This target is a toxin of the RelE family, from a type II toxin-antitoxin system in Enterobacteriaceae; the sequence shown may be one domain of it. Toxins of this family typically stop growth by cutting messenger RNA, until a partner antitoxin restrains them. The binder is a nanobody, a single antibody domain. Structures and outcomes alike are computed here; nothing has been measured in a laboratory.

Target: MTYTVKFRDDALKEWLRLDKTIQQQFAKKLKKCSENPHIASAKLRGLKDCYKIKLRASGFRLVYQVIDDGNDSNLLIVFYVQIMPD

Starting binder: QVQLQESGGGLVQAGGSLRLSCAASGTSISDLDVGWYRQAPGKERELVASILERVILLYADSVKGRFTISRDNAKNTVYLQMNSLKPEDTAVYYCAVSEDGGLSYPSDADYWGQGTQVTVSS

Predicted complex (target, then binder):
């Protein structure tokens, strides 16, 4: 079952500030995560069902939360997209 | 040759609903990024909603929770269901498609429809 990806209120604003190349890289990774979003190695501690996607070359990080509704409303909610601090 | 034809626009009272359709010909939209933009008089064309990579839904904050983008690949058609319409939603609505560029910005679109007018009266 494939998850639908949606954005939290301010996350779209962060997305729109990204260069097109970065957006395309994240879009491909989000598509792949939407097929199997519970990736143990990417799971964040302290946040319920949140996971990270990193773009190693550019230093950007995206965090999403997985919502398993059980009524076929399965979602990935993008919480933020930010450049990682050095 | 790719062509996009919008329909479903019109005049509606505030609080009402409309459903826009965008029929595509000359290509299959099933693997393309698809979206809706709008332009009010004197303003730049702005994103309303788009579907990227078939699964990523982008909605402008001003329409989130009220509008729903969808598609029917068998009919090669993109839809915009608009509920709880407000006078501020008055604009020409444009269907857009991108073959490989995303649809976060108008410059990403490879093809545009002619537009359909939506007018929301108070």
């Amino acid at each position: 079952m494939t998850y639908t990806v949606k954005f939290r209120d301010d996350a779209l604003k962060e997305w729109l500030r990204l260069d097109k190349t970065i957006q395309q890289q994240f879009a491909k990774k989000l598509k792949k995560c939407s097929e199997n979003p519970h990736i143990a190695s990417a799971k964040l501690r302290g946040l319920k069902d949140c996971y990270k996607i990193k773009l190693r070359a550019s230093g950007f990080r995206l965090v999403y939360q997985v919502i398993d509704d059980g009524n076929d409303s399965n979602l990935l909610i993008v919480f933020y997209v930010q450049i990682m601090p050095d | 040759q790719v062509q996009l034809q919008e329909s479903g626009g019109g005049l509606v009272q505030a609080g009402g609903s409309l459903r826009l359709s965008c029929a595509a010909s000359g290509t299959s939209i099933s693997d393309l990024d698809v979206g809706w933009y709008r332009q009010a008089p004197g303003k730049e064309r702005e994103l309303v909603a788009s579907i990227l990579e078939r699964v990523i839904l982008l909605y402008a904050d001003s329409v989130k929770g009220r509008f729903t983008i969808s598609r029917d690949n068998a009919k090669n058609t993109v839809y915009l269901q608009m509920n709880s319409l407000k006078p501020e939603d008055t604009a020409v609505y444009y269907c857009a498609v991108s073959e490989d560029g995303g649809l976060s910005y108008p410059s990403d679109a490879d093809y545009w429809g002619q537009g359909t007018q939506v007018t929301v009266s108070s």

Residue numbers simply count along each chain.

The target site combines helices, rich in lysine but with greasy patches around Leu12, Trp15, Leu16, Ala27 and Leu30, with a strand running from Thr4 to Phe7. In the starting model, the binder's CDR2 lies along that strand: the backbones of Val55 and Leu57 hydrogen-bond with the target's Val5. Glu53 pairs with the target's Lys28. CDR3 covers the helices, where Asp108 pairs with Lys20. Framework residues Asp61 and Lys64 form salt bridges with the target's Lys13 and Asp9.

Each step applies one or more mutations to the best design so far, called the parent.

## Step 1: Positions 52 and 57

Problem: In CDR2, tyrosine goes in place of Leu52, which only grazes the target's Trp15, and phenylalanine in place of Leu57, which packs on Thr4 and Lys6 while its backbone bonds with Val5. Do larger aromatic rings suit this strip?

Solution: Predicted affinity falls sharply, and the parent stays. The model no longer settles on a binding arrangement, so there are no new contacts to read. The rings may be too bulky here, but the pair cannot be separated.

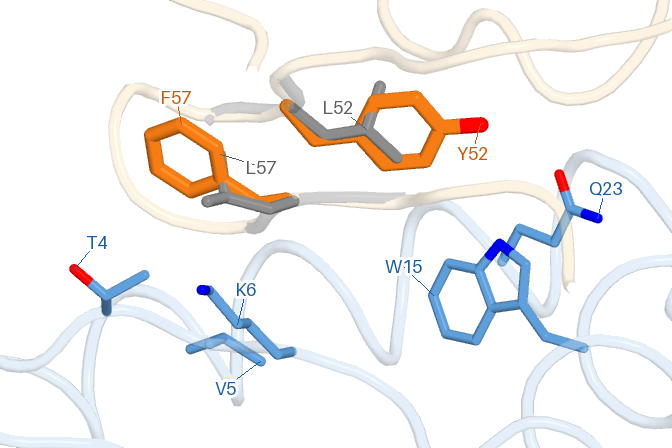
Tyrosine in place of Leu52 and phenylalanine in place of Leu57, near the target's Val5, Lys6 and Trp15; old side chains are gray, new ones orange and target residues blue. In every panel, a dashed line is a polar contact in that particular model; the discussion ignores those that don't recur across predictions.

## Step 2: Position 98

Problem: Leucine goes in place of Ser98, a CDR3 residue with no steady contact of its own. What does a larger, greasy side chain do?

Solution: The mutation is expected to hurt, and the parent is kept. Leu98 makes only a slight contact with the target's Lys20, while the binder's Asp108 loses its salt bridge with that same lysine. The added bulk probably disturbs this charge pair.

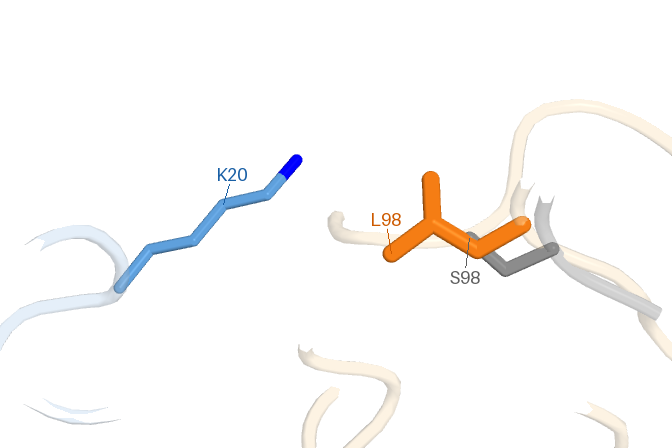
Leucine in place of Ser98, with the target's Lys20.

## Step 3: Positions 58 and 104

Problem: Valine goes in place of Leu58, which packs on the target's Phe7 and Leu12, and alanine in place of Ser104, which hydrogen-bonds to Trp15 and Gln23. Can both side chains be trimmed?

Solution: A large drop in predicted affinity follows, so the parent stands. No reliable pose emerges. Less greasy surface at 58 and a lost hydrogen-bonding group at 104 could each contribute; their shares are unknown.

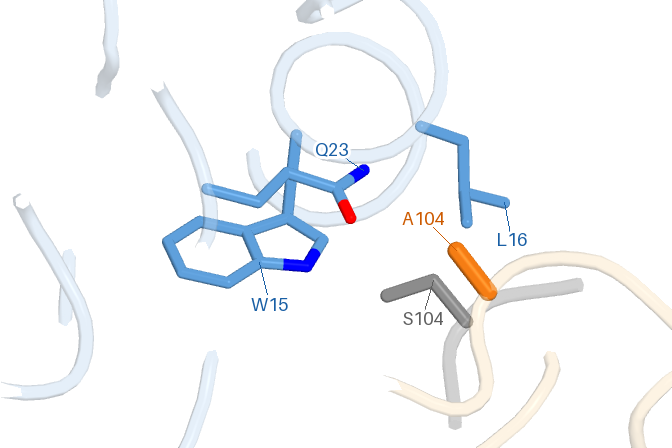
Alanine in place of Ser104, laid onto the earlier design's pose, near the target's Trp15, Leu16 and Gln23.

## Step 4: Position 104

Problem: Now Ser104 changes alone, to phenylalanine. The parent's serine hydrogen-bonds to the target's Trp15 and Gln23. Could an aromatic ring beside Trp15 do better?

Solution: It is expected to hurt badly, and the parent remains. The predicted complex loses its definition. Phenylalanine, like alanine, cannot make the serine's side-chain hydrogen bonds, which is the likeliest reason.

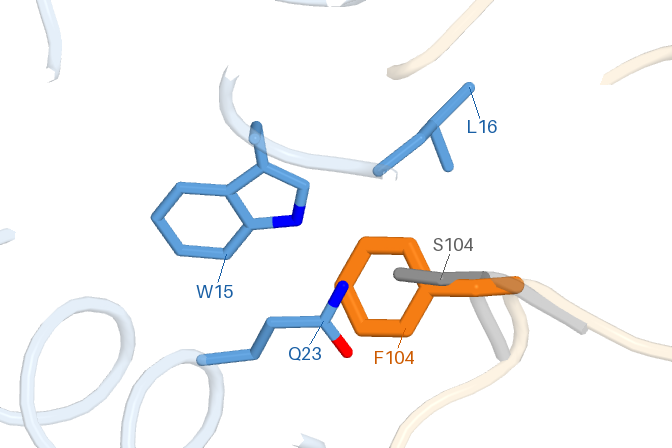
Phenylalanine in place of Ser104, near the target's Trp15, Leu16 and Gln23.

## Step 5: Positions 34, 58 and 109

Problem: Proline replaces Val34 in CDR1, isoleucine replaces Leu58 in CDR2 and valine replaces Ala109 in CDR3. Only Leu58 has steady contacts, with the target's Phe7 and Leu12. Is the set tolerated?

Solution: No: predicted affinity drops steeply and the parent is unchanged. The binder finds no dependable placement. Proline's rigidity may disturb the binder's own fold, but three mutations together leave the cause open.

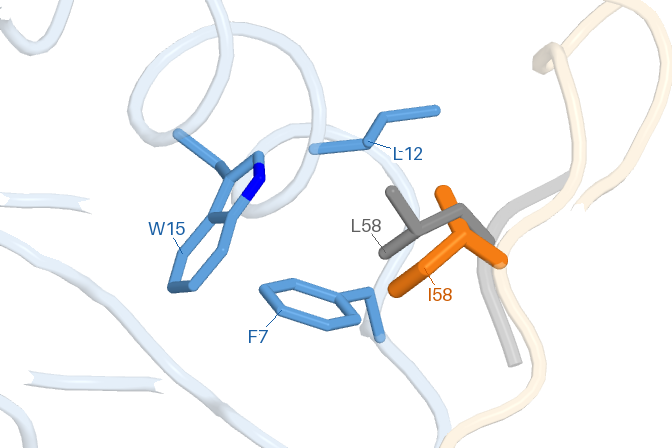
Isoleucine in place of Leu58, laid onto the earlier design's pose, near the target's Phe7, Leu12 and Trp15.

## Step 6: Positions 55, 100 and 105

Problem: Isoleucine goes in place of Val55, which packs on the target's Lys31 and shares backbone hydrogen bonding with Val5. Glutamate goes in place of Asp100, whose backbone bonds to Gln24. Aspartate goes in place of Tyr105, which packs on Leu16 and hydrogen-bonds to Gln23 and to the backbone of Leu16 and Leu18. What is the combined effect?

Solution: The set is expected to hurt greatly, leaving the parent in place. The interface cannot be modelled with confidence. Swapping an aromatic ring for a small charged group beside Leu16 is a plausible cause, though not an isolated one.

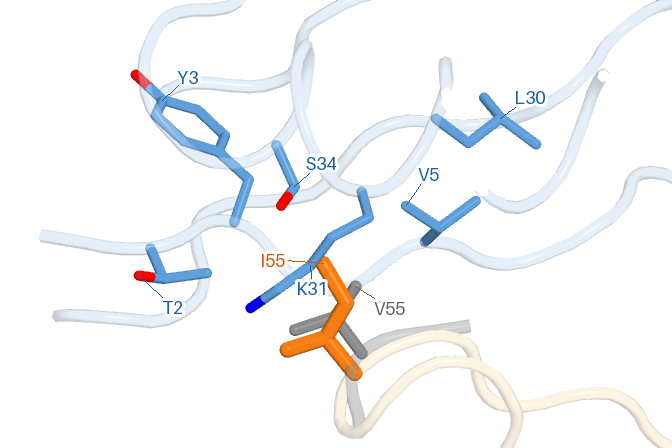
Isoleucine in place of Val55, laid onto the earlier design's pose, near the target's Val5, Leu30 and Lys31.

## Step 7: Positions 32, 99 and 102

Problem: Asparagine replaces Leu32 in CDR1, while arginine replaces Glu99 and valine replaces Gly102 in CDR3. None of the old residues has a steady contact with the target. Does filling in around them matter?

Solution: Predicted affinity barely moves, and the parent is retained. Val102 now packs on the target's Gln23 and Gln24; Asn32 and Arg99 touch nothing steadily. The new packing may be offset by another mutation, but this set cannot show it.

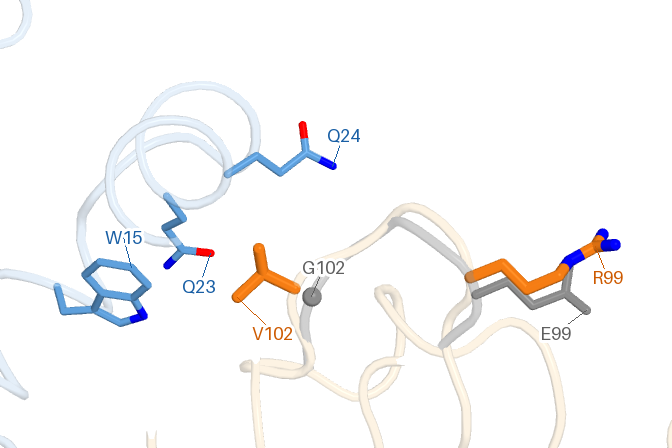
Valine in place of Gly102 and arginine in place of Glu99, near the target's Trp15, Gln23 and Gln24.

## Step 8: Positions 98 and 102

Problem: Valine goes in place of both Ser98 and Gly102, two CDR3 residues without steady target contacts. How does this pair fare?

Solution: Predicted affinity rises, and both mutations carry forward into a new parent. Val102 packs on the target's Gln23 and Gln24, and its backbone hydrogen-bonds to Lys20. Leu52 now packs on Trp15, although Asp100 loses its backbone bond to Gln24. Extra greasy surface at 102 likely helps; Val98 still touches nothing, so its share is unclear.

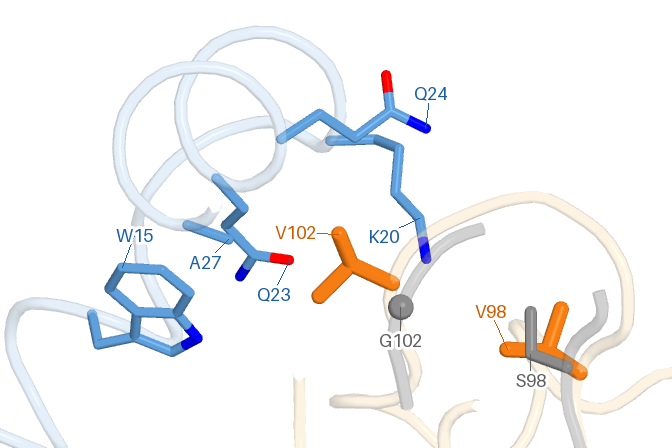
Valine in place of Gly102 and of Ser98, near the target's Trp15, Lys20, Gln23 and Gln24.

## Step 9: Positions 52, 57 and 102

Problem: Valine replaces Leu52, which packs on the target's Trp15. Tyrosine replaces Leu57, which packs on Thr4 and Lys6. Threonine replaces Val102, which packs on Gln23 and Gln24. Does the interface survive?

Solution: The prediction is much poorer, so the parent holds. No trustworthy arrangement is found. All three mutations alter side chains that pack on the target, and any of them could be responsible.

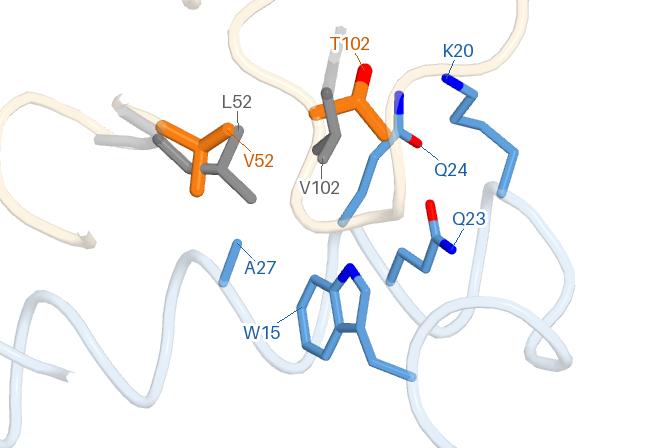
Threonine in place of Val102 and valine in place of Leu52, laid onto the earlier design's pose, near the target's Trp15, Gln23 and Gln24.

## Step 10: Position 55

Problem: Tyrosine goes in place of Val55, which packs on the target's Lys31 while its backbone pairs with Val5. Is there room for a large ring?

Solution: Apparently not: predicted affinity falls a long way, and the parent continues. The model loses its confident fit. The ring's size is the probable problem at this close backbone pairing.

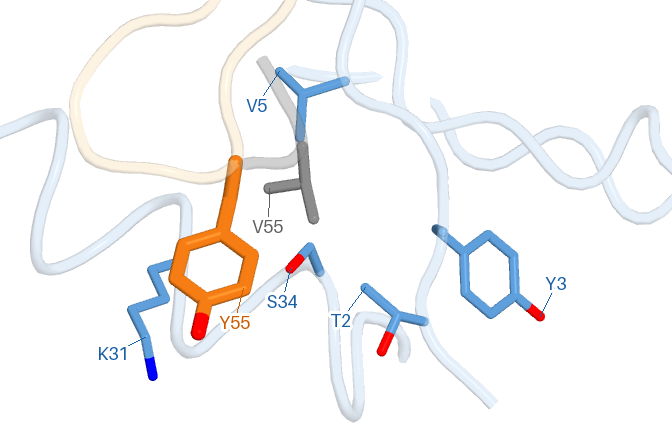
Tyrosine in place of Val55, near the target's Tyr3, Val5, Lys31 and Ser34.

## Step 11: Position 100

Problem: Asparagine goes in place of Asp100, which in this parent has no steady target contact. The change removes a negative charge at nearly constant size. Does it register?

Solution: Yes, predicted affinity rises, and Asn100 joins the parent. Yet it too makes no steady contact, so the contacts do not explain the gain.

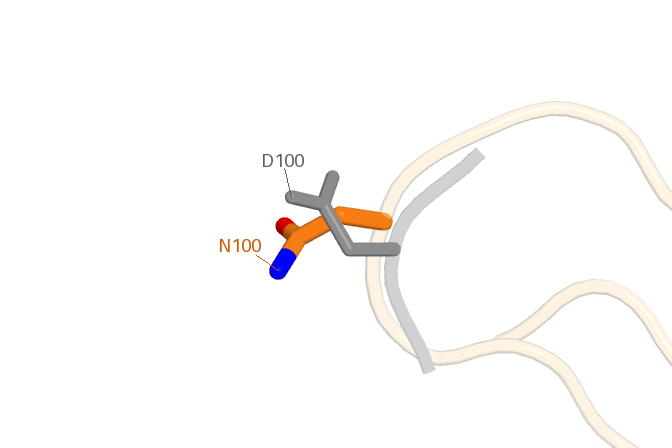
Asparagine in place of Asp100, with no target residue close enough to be drawn.

## Step 12: Position 32

Problem: Asparagine goes in place of Leu32 in CDR1, this time alone. The leucine has no steady target contact. Is the position free to change?

Solution: The mutation is expected to hurt, and the parent keeps its leucine. Neither residue touches the target steadily, so the contacts offer no reason; the greasy leucine may support the binder's own fold.

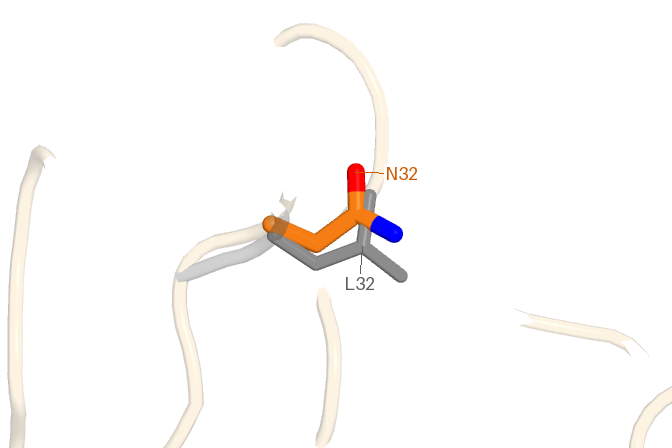
Asparagine in place of Leu32, with no target residue close enough to be drawn.

## Step 13: Position 57

Problem: Lysine goes in place of Leu57, which packs on the target's Thr4 and Lys6 and shares backbone bonding with Val5. Can a charged chain replace a greasy one?

Solution: Predicted affinity plunges, and the parent persists. The pose becomes unreliable. Placing a positive charge near the target's Lys6, at the cost of greasy packing, is a likely reason.

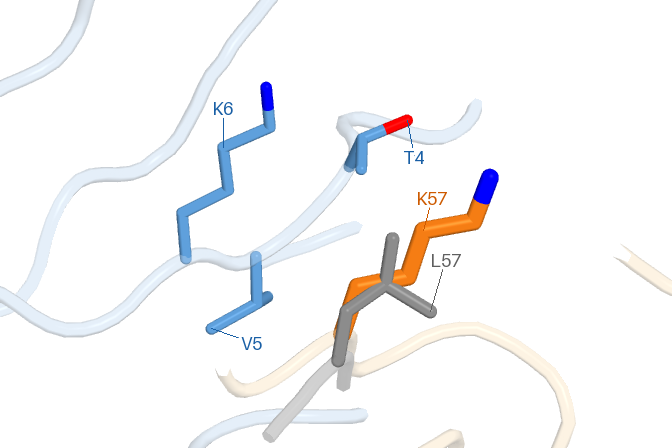
Lysine in place of Leu57, near the target's Thr4, Val5 and Lys6.

## Step 14: Positions 53 and 58

Problem: Methionine replaces Glu53, which packs on the target's Ala27 and Lys31, and isoleucine replaces Leu58, which packs on Phe7 and Leu12. What is lost with the acid and the leucine's shape?

Solution: A great deal, by prediction, and the parent is untouched. Yet Met53 packs on Ala27, Lys28 and Lys31, and Ile58 keeps its predecessor's contacts. Ser104 loses its hydrogen bond to Trp15. Losing a negative charge among lysines may matter, but these contacts do not fully explain so large a fall.

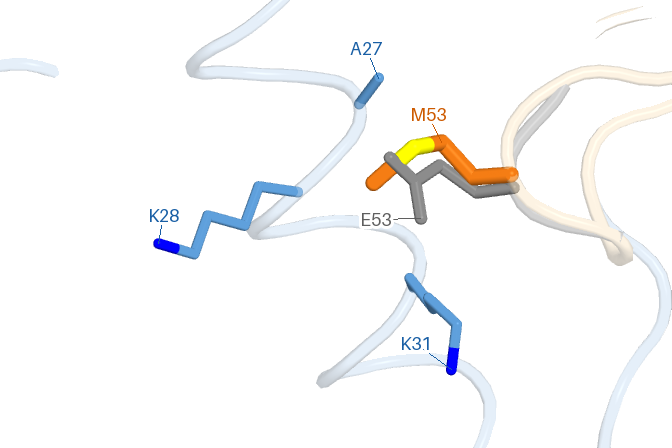
Methionine in place of Glu53, near the target's Ala27, Lys28 and Lys31.

## Step 15: Position 105

Problem: Phenylalanine goes in place of Tyr105, which packs on the target's Leu16 and hydrogen-bonds to its backbone. How much does the hydroxyl contribute?

Solution: Little, it seems: the prediction is about level, and the parent retains tyrosine. Phe105 loses the hydrogen bond but still packs on Leu16, suggesting that the aromatic ring does most of the work.

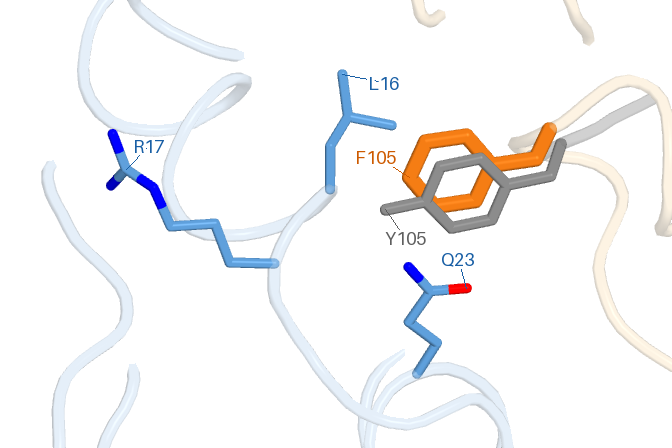
Phenylalanine in place of Tyr105, near the target's Leu16, Arg17 and Gln23.

## Step 16: Positions 30, 99 and 102

Problem: Aspartate replaces Ser30 in CDR1, arginine replaces Glu99 and proline replaces Val102. Only Val102 has steady contacts, packing on the target's Gln23 and Gln24. What does the set do?

Solution: It is expected to help, and all three mutations are adopted. Pro102 packs on Trp15 and Lys20 as well as both glutamines. Gly101 gains a backbone hydrogen bond to Gln24, and Asp108 packs on Lys20. Proline's greasy, rigid ring may favor this broader contact; Asp30 and Arg99 touch nothing steadily, and their effects are not isolated.

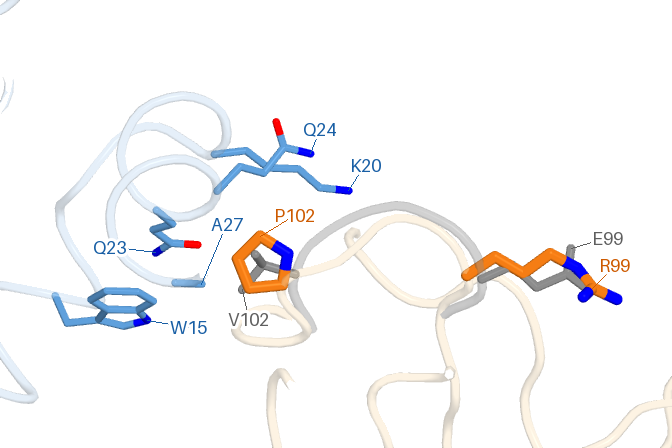
Proline in place of Val102 and arginine in place of Glu99, near the target's Trp15, Lys20, Gln23 and Gln24.

## The final design

The last parent is the best design overall, with predicted affinity far above the start. It carries Asp30, Val98, Arg99, Asn100 and Pro102.

Final binder: QVQLQESGGGLVQAGGSLRLSCAASGTSIDDLDVGWYRQAPGKERELVASILERVILLYADSVKGRFTISRDNAKNTVYLQMNSLKPEDTAVYYCAVVRNGPLSYPSDADYWGQGTQVTVSS

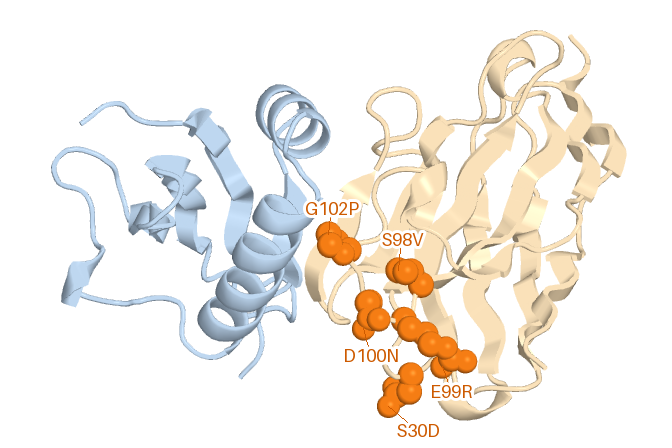
The whole final complex, with the target pale blue, the binder pale orange and the side chains that differ from the start shown as orange spheres.

## What this target wants from a binder

Along the target's strand, the predictions favor keeping Val55 and Leu57: tyrosine at 55 and lysine at 57 each fail alone. Leu58 suits the greasy patch of Phe7 and Leu12, and Leu52 packs on Trp15, though their replacements were tried only in company. An acid at 53 fits the lysines around it, with the same caution.

Over the helices, position 104 wants a small polar side chain, and 105 an aromatic one that packs on Leu16. Position 102 appears to reward compact, greasy residues, with proline reaching furthest, though its gains came alongside other mutations. Asp108 is worth keeping for its charge pairing with Lys20; leucine at 98 disturbs it. Asp61 and Lys64 also pair with target charges, but were never varied.

Away from direct contact, the predictions favor asparagine at 100 and leucine at 32, for reasons the contacts do not show. What to avoid is extra bulk at 55, positive charge at 57 and loss of the hydrogen-bonding group at 104.